A surface built from helices offers a binder a mixture of chemistries. At this site on an ATPase from Prochlorothrix hollandica, leucines, a proline and a tyrosine lie among glutamates, glutamines and an arginine, so a partner has to cover nonpolar surface while accommodating the charged and polar groups beside it. The binder here was a nanobody of 113 residues. Every structure and every verdict on binding below came from computation, with nothing measured in a laboratory.

Target sequence: MVAGTREPGGKYEEALPLLERSLAIREQELGANDPSTATSLNNLALLYQSMGRYEEALPLFQRAVEIATQTLGPDHPNTQLFKQNLQILRDSLNP

Starting nanobody: QVQLQESGGGLVQPGGSLRLSCAASGTYFRIGTMGWYRQAPGKERELVASISASGRPKYAESVEGRFTISRDNVKNTLYLQMNSLKPEDTAMYYCRDRILRSWGQGTQVTVSS

Predicted complex (target, then binder):
Amino acid sequence: MVAGTREPGGKYEEALPLLERSLAIREQELGANDPSTATSLNNLALLYQSMGRYEEALPLFQRAVEIATQTLGPDHPNTQLFKQNLQILRDSLNP
Amino acid sequence: QVQLQESGGGLVQPGGSLRLSCAASGTYFRIGTMGWYRQAPGKERELVASISASGRPKYAESVEGRFTISRDNVKNTLYLQMNSLKPEDTAMYYCRDRILRSWGQGTQVTVSS
């Protein structure tokens, strides 16, 4: 590990194309409305949020909540987690 | 924020050609399946063609062999090449991001003599 040279943007930039490809594969193989697609959307949104790219994260969180609500139900742990993540982002955009 | 902007519509004679474009901004267009839809006056919006992130196209029977959907993931642009146009192709054409369920504002295609 190189001391004092950690660059947050480098880690995120390496992860971004991997998460984008994972989302594309799940959408292609399982469909746009599958719970696994919702998980991939949430994970990509979290990455954008960590990068400070809140406006890119917002529609991904919204879509993840929509899919999870429809397919898993409003009380499912994943649905509630995605809703919490969306609310945290919204609070960041409108403090 | 996802914004889609269609262009390339116009008036054309039967048998003519048009190429529609859909520019995406503010998001990673390349992730999911994109599609072209159309709505003729007094009719419901219908799927014309779709294309997966990997480039696999699908077409409505009414346009297969005449229309070609393509995408440029570097430019974040979706295309529809329309050949051998017929009066029944007259409609407002919309692009759509299937994952995010975003719509553009549409571009008018009118085929008449």

Residues are numbered sequentially along each chain, without an antibody numbering scheme. In the starting model, the nanobody's CDR1 loop lay against the target's Glu20, Leu23, Glu27 and Tyr48, while CDR3 met Leu23, Glu27, Leu41, Arg63 and Glu66. Each variant was made from the running best and compared with it, and its edits were carried forward only if it came out ahead.

The first edit, R30D, reversed the charge of the binder's Arg30, a CDR1 residue that formed a salt bridge with the target's Glu20. The variant came out behind in the prediction and had no reliable pose. An aspartate here would face another carboxylate, and repulsion between the two is the likely cause.

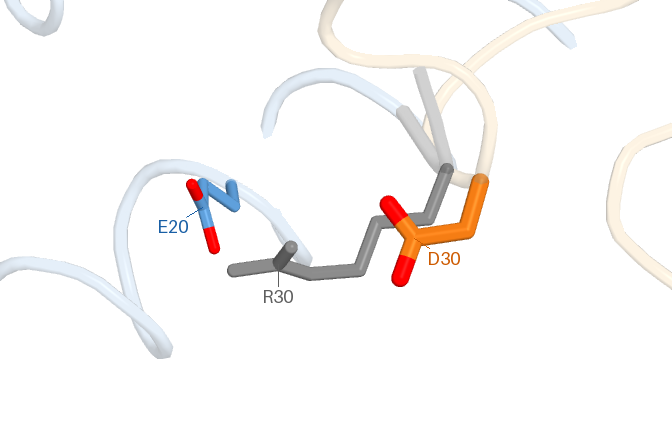
R30D beside the target's Glu20, with the old side chain in gray, the new one in orange and target residues in blue. Dashes in these pictures mark polar contacts in a single prediction; the text counts only contacts that most of the models share.

In CDR3, L100I exchanged a leucine that rested on the target's Arg63 for its branched isomer. Predicted binding was about the same, and the leucine stayed. The isoleucine lay against the target's Pro59 instead, apparently trading one modest contact for another.

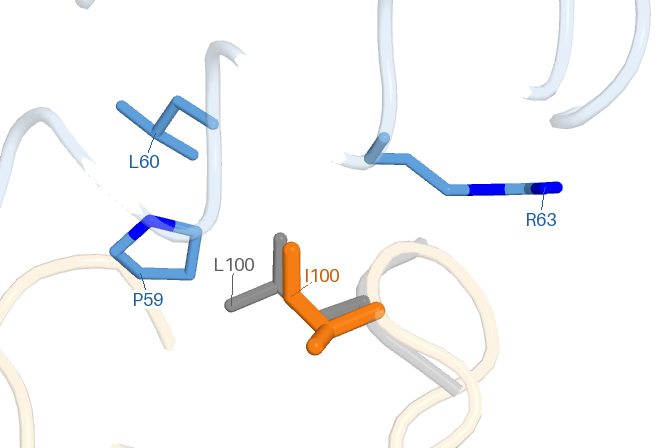
L100I with the target's Pro59, Leu60 and Arg63.

Y28D put an aspartate in place of the CDR1 tyrosine that leaned against the target's Tyr48. This was predicted to diminish binding, and the complex could not be modelled with confidence. A short, charged side chain probably could not replace the broad face of a ring, especially in an acidic part of the target.

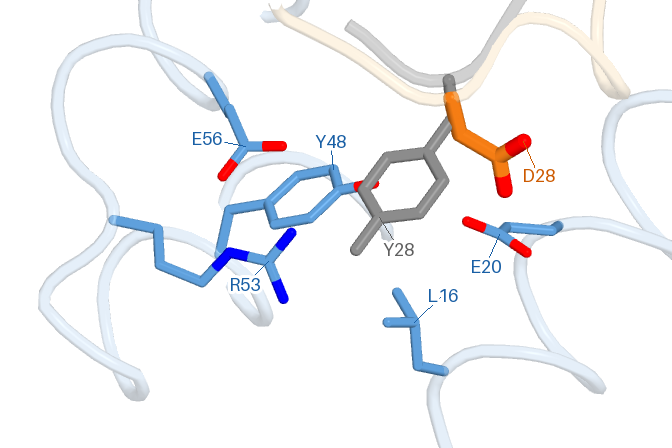
Y28D laid onto the earlier pose, with the target's Glu20, Tyr48 and Glu56.

The binder's Arg56, in CDR2, only grazed the target's Gln28, and R56K swapped it for the other long, positive side chain. The prediction hardly moved, so the arginine remained. Lysine grazed Gln28 in the same way, suggesting that the position was too peripheral for the difference to matter.

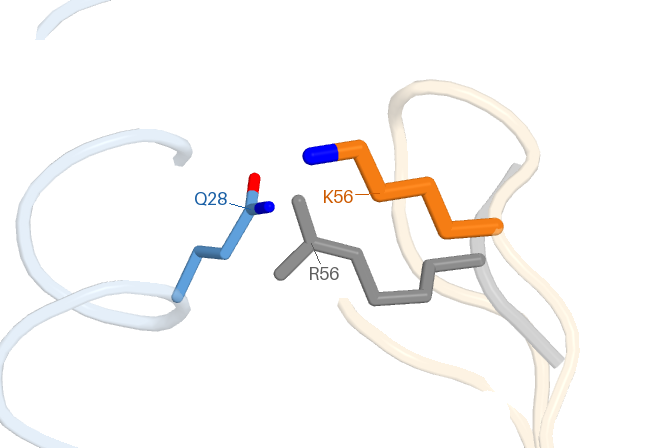
R56K near the target's Gln28.

T33K introduced a lysine where the binder's Thr33, in CDR1, made a hydrogen bond to the target's Glu27. In the prediction it came out behind, with no dependable binding geometry. Although the charges were complementary, lysine may have been too long for a spot where a short hydroxyl-bearing side chain already reached the carboxylate.

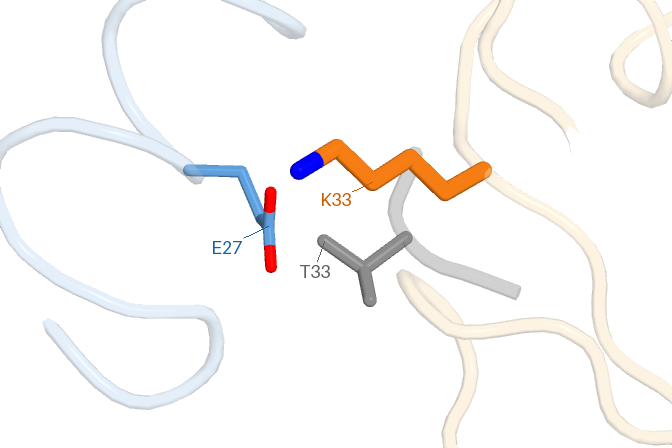
T33K beside the target's Glu27.

The side chain of the binder's Ile99, in CDR3, nestled against the target's Leu23, Glu27 and Leu41, and its backbone was hydrogen-bonded to Arg63. I99T made that side chain smaller and more polar. The edit was predicted to diminish binding and left the pose uncertain. Threonine keeps the branching of isoleucine, but it presumably covered the leucines less well and brought a hydroxyl into oily surroundings.

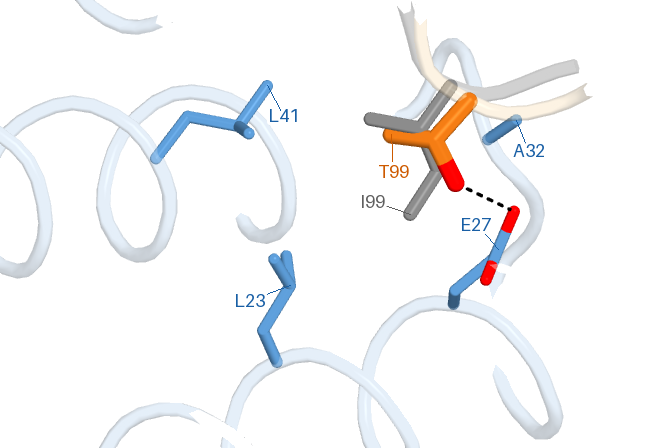
I99T among the target's Leu23, Glu27, Ala32 and Leu41.

G32H added an imidazole ring at a CDR1 glycine that just brushed the target's Glu27. This variant came out behind in the prediction, and no convincing complex emerged. There may have been no room for the ring, or the loop may have needed a backbone shape that glycine adopts more easily.

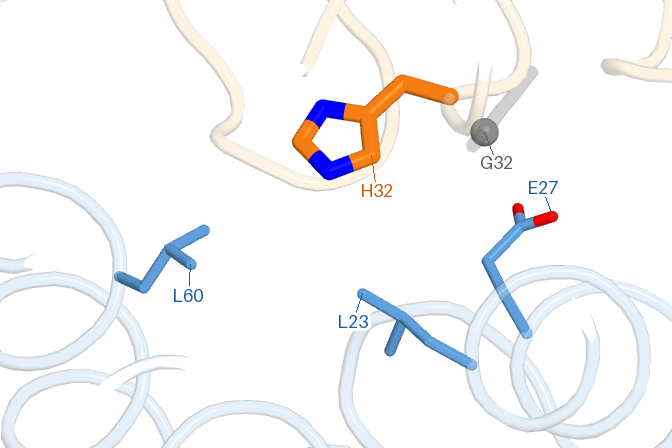
G32H with the target's Leu23, Glu27 and Leu60.

S52W+I99W installed two tryptophans, one at a CDR2 serine in faint contact with the target's Gln28 and the other at the isoleucine lying on Leu23, Glu27 and Leu41. Together they were predicted to diminish binding, and the binder had no well-defined placement. Crowding is a plausible reason, though the blame cannot be assigned to either edit.

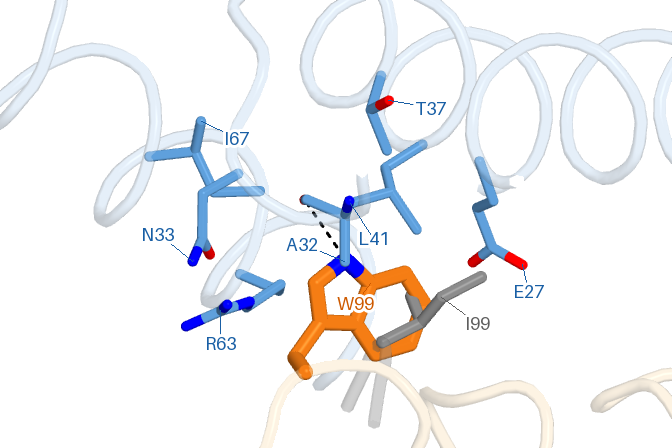
I99W with the target's Glu27, Thr37, Leu41 and Arg63.

With R30N, the arginine that paired with the target's Glu20 became a neutral amide. The variant came out level in the prediction and was not kept. Asparagine made no lasting contact with the target, so the salt bridge appeared dispensable. This supports the view that aspartate had suffered from its negative charge more than from the loss of arginine.

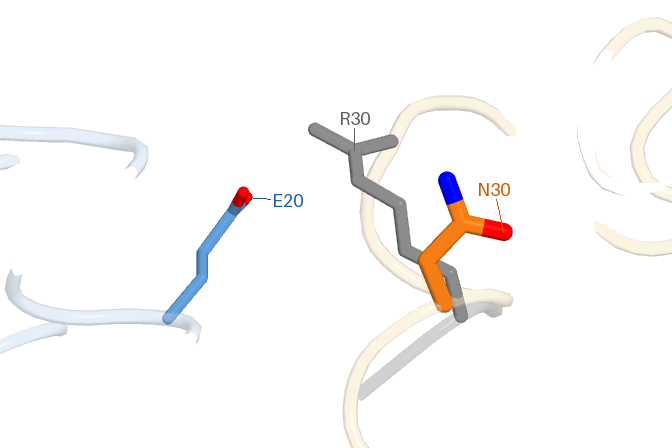
R30N near the target's Glu20.

R56K+I99E combined the lysine at the edge of the target's Gln28 with a glutamate in place of the isoleucine on Leu23, Glu27 and Leu41. The pair came out behind in the prediction, without a trustworthy pose. Since R56K alone had made little difference, the glutamate was the likely cause, placing a charge against leucines and close to the target's own Glu27.

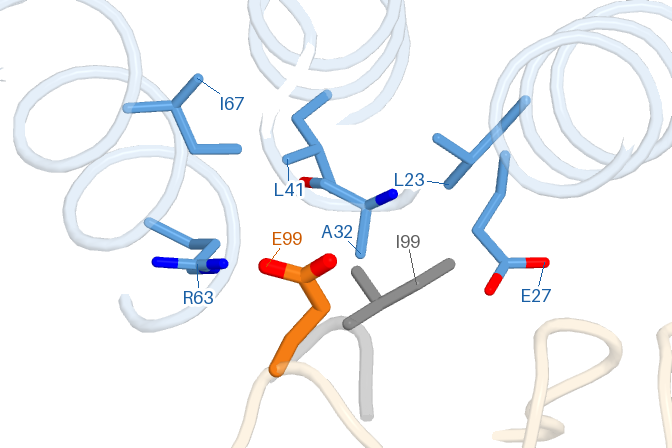
I99E laid onto the earlier pose, with the target's Leu23, Glu27, Leu41 and Arg63.

I99D put a shorter acid on the same patch of the target, where isoleucine had covered Leu23 and Leu41. Diminished binding was predicted, and the pose was again unresolved. Burying a carboxylate means stripping away its water, a cost that leucines would do nothing to repay.

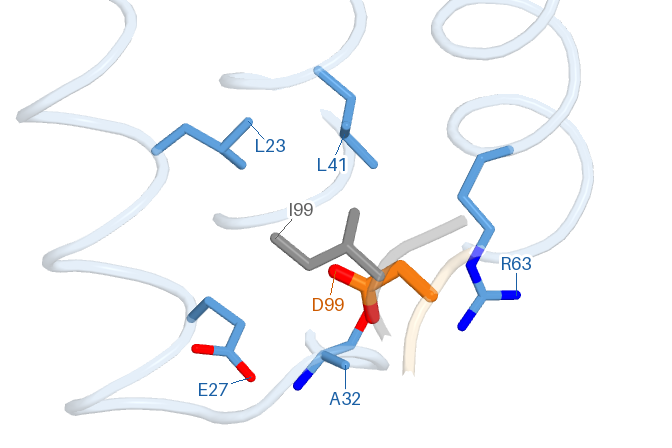
I99D laid onto the earlier pose, with the target's Leu23, Glu27 and Leu41.

The opposite charge came with I99R, at a position where isoleucine also touched the target's Glu27. Arginine came out behind in the prediction and yielded no credible complex. Any attraction to Glu27 was probably outweighed by bulk and charge against the leucines, with the target's Arg63 also nearby.

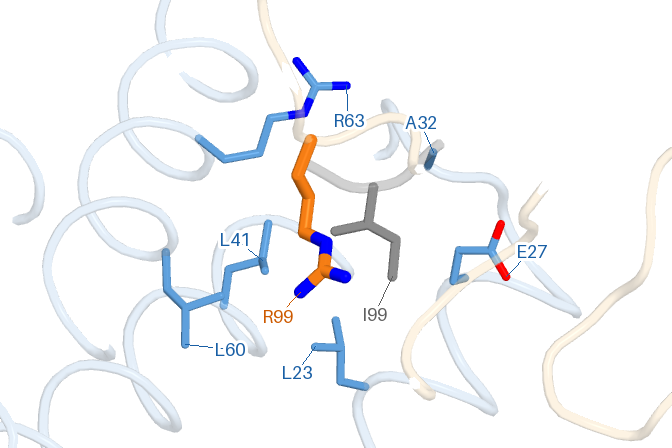
I99R laid onto the earlier pose, with the target's Leu23, Glu27, Leu41 and Arg63.

L100F replaced the CDR3 leucine resting on the target's Arg63 with an aromatic ring. It was predicted to boost binding and became the running best. Phenylalanine spread across the target's Pro59, Leu60 and Arg63, apparently spanning a surface that leucine and isoleucine had each covered only in part. Elsewhere, the backbone of the binder's Thr33 gained a hydrogen bond to the target's Glu27, and the binder's Arg98 gained one to the Glu27 backbone, which suggests a closer overall fit.

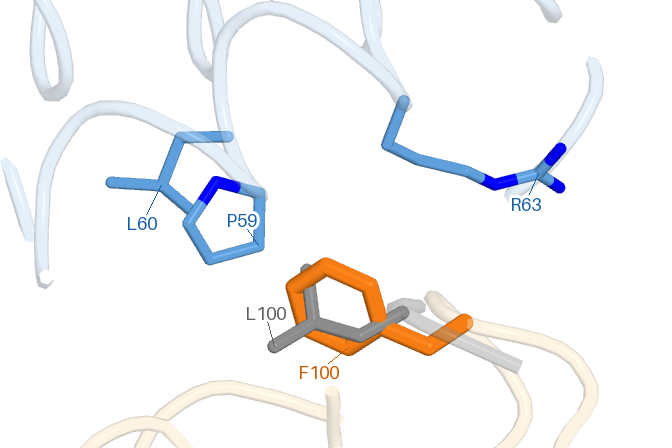
L100F against the target's Pro59, Leu60 and Arg63.

F100Y added a hydroxyl to the ring now lying on the target's Pro59, Leu60 and Arg63. The tyrosine came out behind in the prediction, and confidence in the pose was lost. The tip of the ring may have had no space for the extra oxygen, or no partner to satisfy it.

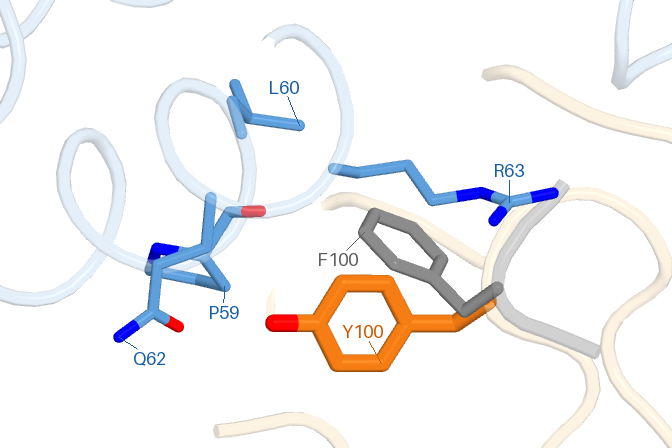
F100Y with the target's Pro59, Leu60, Gln62 and Arg63.

I99L moved the branch point of the side chain that sat on the target's Leu23, Glu27 and Leu41. The prediction put this variant ahead, and Leu99 was carried forward alongside Phe100. Leucine touched the same residues and kept the backbone hydrogen bond to Arg63, so the contacts do not explain the gain. Its shape may simply have fitted with less strain.

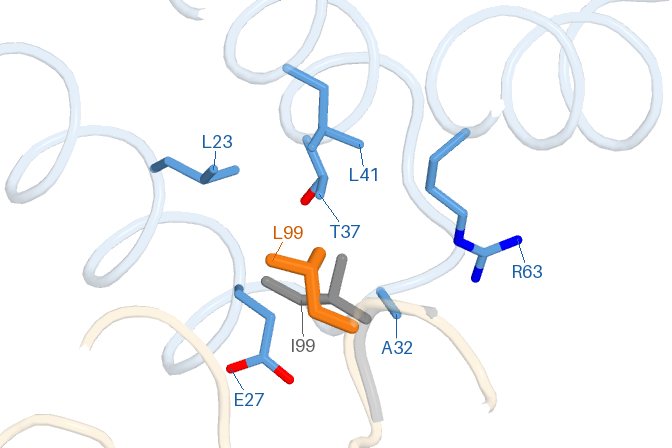
I99L among the target's Leu23, Glu27, Thr37, Leu41 and Arg63.

G32N+L99F enlarged both the glycine skimming the target's Glu27 and the leucine set against Leu23, Glu27 and Leu41. This combination came out far behind in the prediction and lacked a reliable pose. Neither edit was tried alone, but the result fits the idea that there was little spare room at these positions.

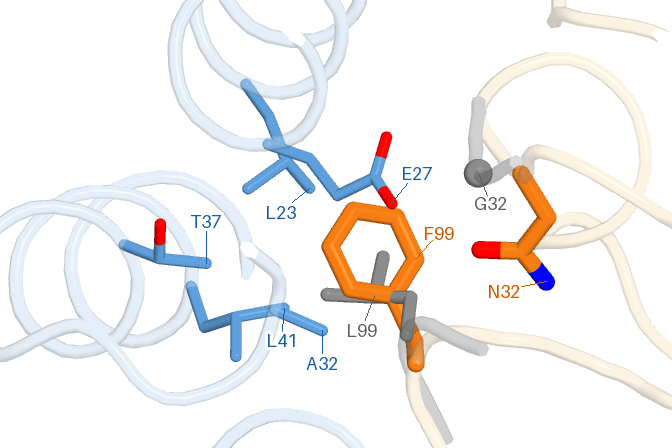
G32N+L99F with the target's Leu23, Glu27, Thr37 and Leu41.

The binder's Arg101, in CDR3, formed a salt bridge with the target's Glu66 while pressing against the like-charged Arg63. R101G removed its side chain altogether. The edit was predicted to boost binding and joined the running best. Glycine only brushed Arg63, and the binder's Ser52 gained a hydrogen bond to the target's Gln28. Relief from repulsion probably outweighed the lost salt bridge, although a more flexible backbone could also have helped.

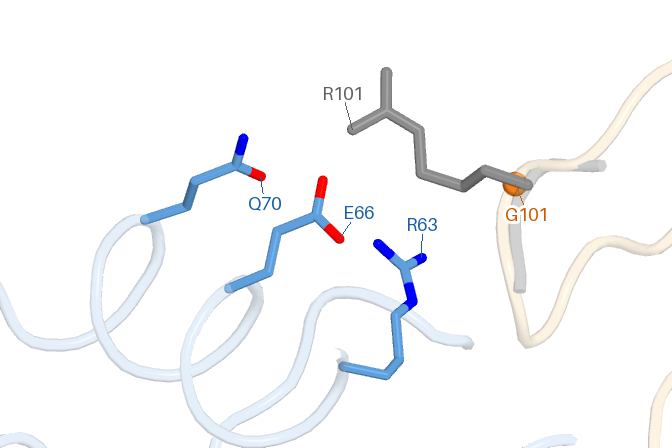
R101G with the target's Arg63, Glu66 and Gln70.

T27K+Y28F changed neighbouring residues in CDR1. In the running best, the binder's Thr27 scarcely reached the target's Glu56, while Tyr28 now lay on Glu56, Pro59 and Leu60 and made a hydrogen bond to the Glu56 backbone. The pair came out ahead in the prediction, and both edits were kept. Lys27 lay along Glu56 and formed a salt bridge with it, and Phe28, lacking the hydrogen bond, settled against the target's Tyr48, Glu56 and Leu60. The charge pair, the reseated ring or both could account for the gain.

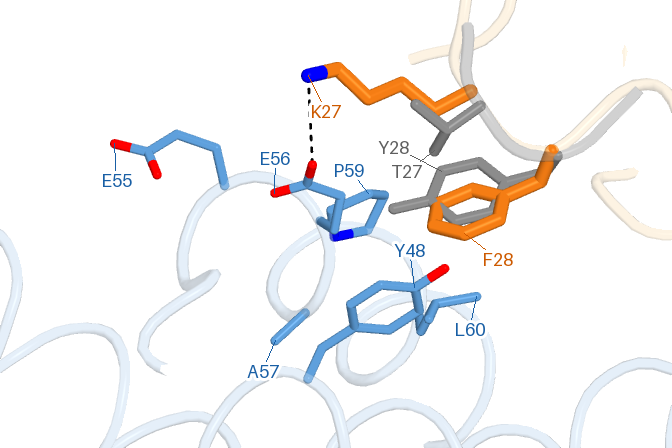
T27K+Y28F with the target's Tyr48, Glu56, Pro59 and Leu60.

F28L exchanged that ring, seated on the target's Tyr48, Glu56 and Leu60, for an aliphatic side chain. It was predicted to diminish binding greatly, and phenylalanine was retained. Leucine touched the same target residues, so the contacts alone do not account for the drop. A flat aromatic face probably matched this surface better than a smaller, branched group.

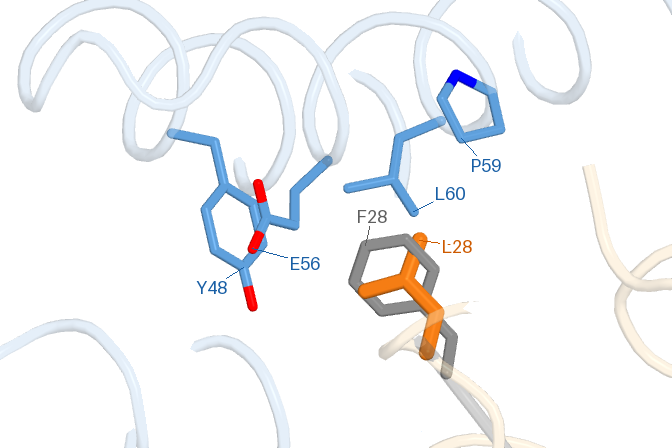
F28L with the target's Tyr48, Glu56, Pro59 and Leu60.

The best design overall carried T27K+Y28F+I99L+L100F+R101G. It came out far ahead of the starting nanobody in the prediction, with a confidently modelled interface.

Final sequence: QVQLQESGGGLVQPGGSLRLSCAASGKFFRIGTMGWYRQAPGKERELVASISASGRPKYAESVEGRFTISRDNVKNTLYLQMNSLKPEDTAMYYCRDRLFGSWGQGTQVTVSS

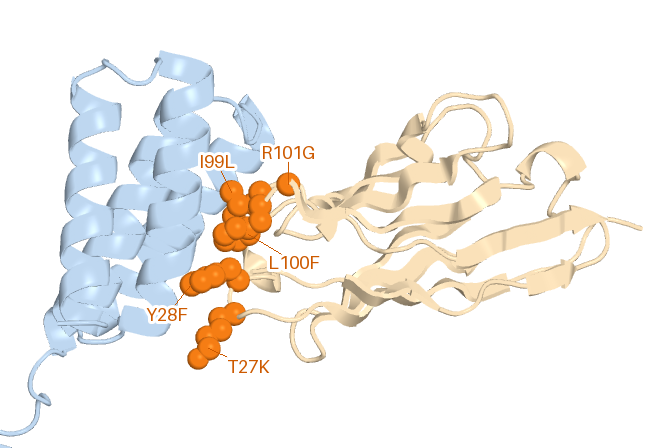
The final complex, with the target in pale blue, the binder in pale orange and the side chains that differ from the start as orange spheres.

For this target, the predictions favor closely fitted nonpolar side chains at binder positions 28, 99 and 100. Position 99 did best with leucine against the target's Leu23 and Leu41, with isoleucine next. Position 100 preferred phenylalanine across Pro59, Leu60 and Arg63, and position 28 an aromatic ring against Tyr48 and Leu60. The binder's Ile31, never varied, added packing on Glu20, Leu23 and Ala24.

Around these, the favored model held the target's Glu27 with the binder's Thr33 and Arg98, Gln28 with Ser52, and Glu56 with Lys27, though that lysine was never tested alone. Glycine was favored at binder positions 32 and 101, while position 30 tolerated a neutral amide and position 56 a lysine. The predictions argue against polar, charged and probably bulky residues at 99, tyrosine at 100, leucine at 28, acids at 28 or 30, lysine at 33, and an arginine crowding the target's Arg63.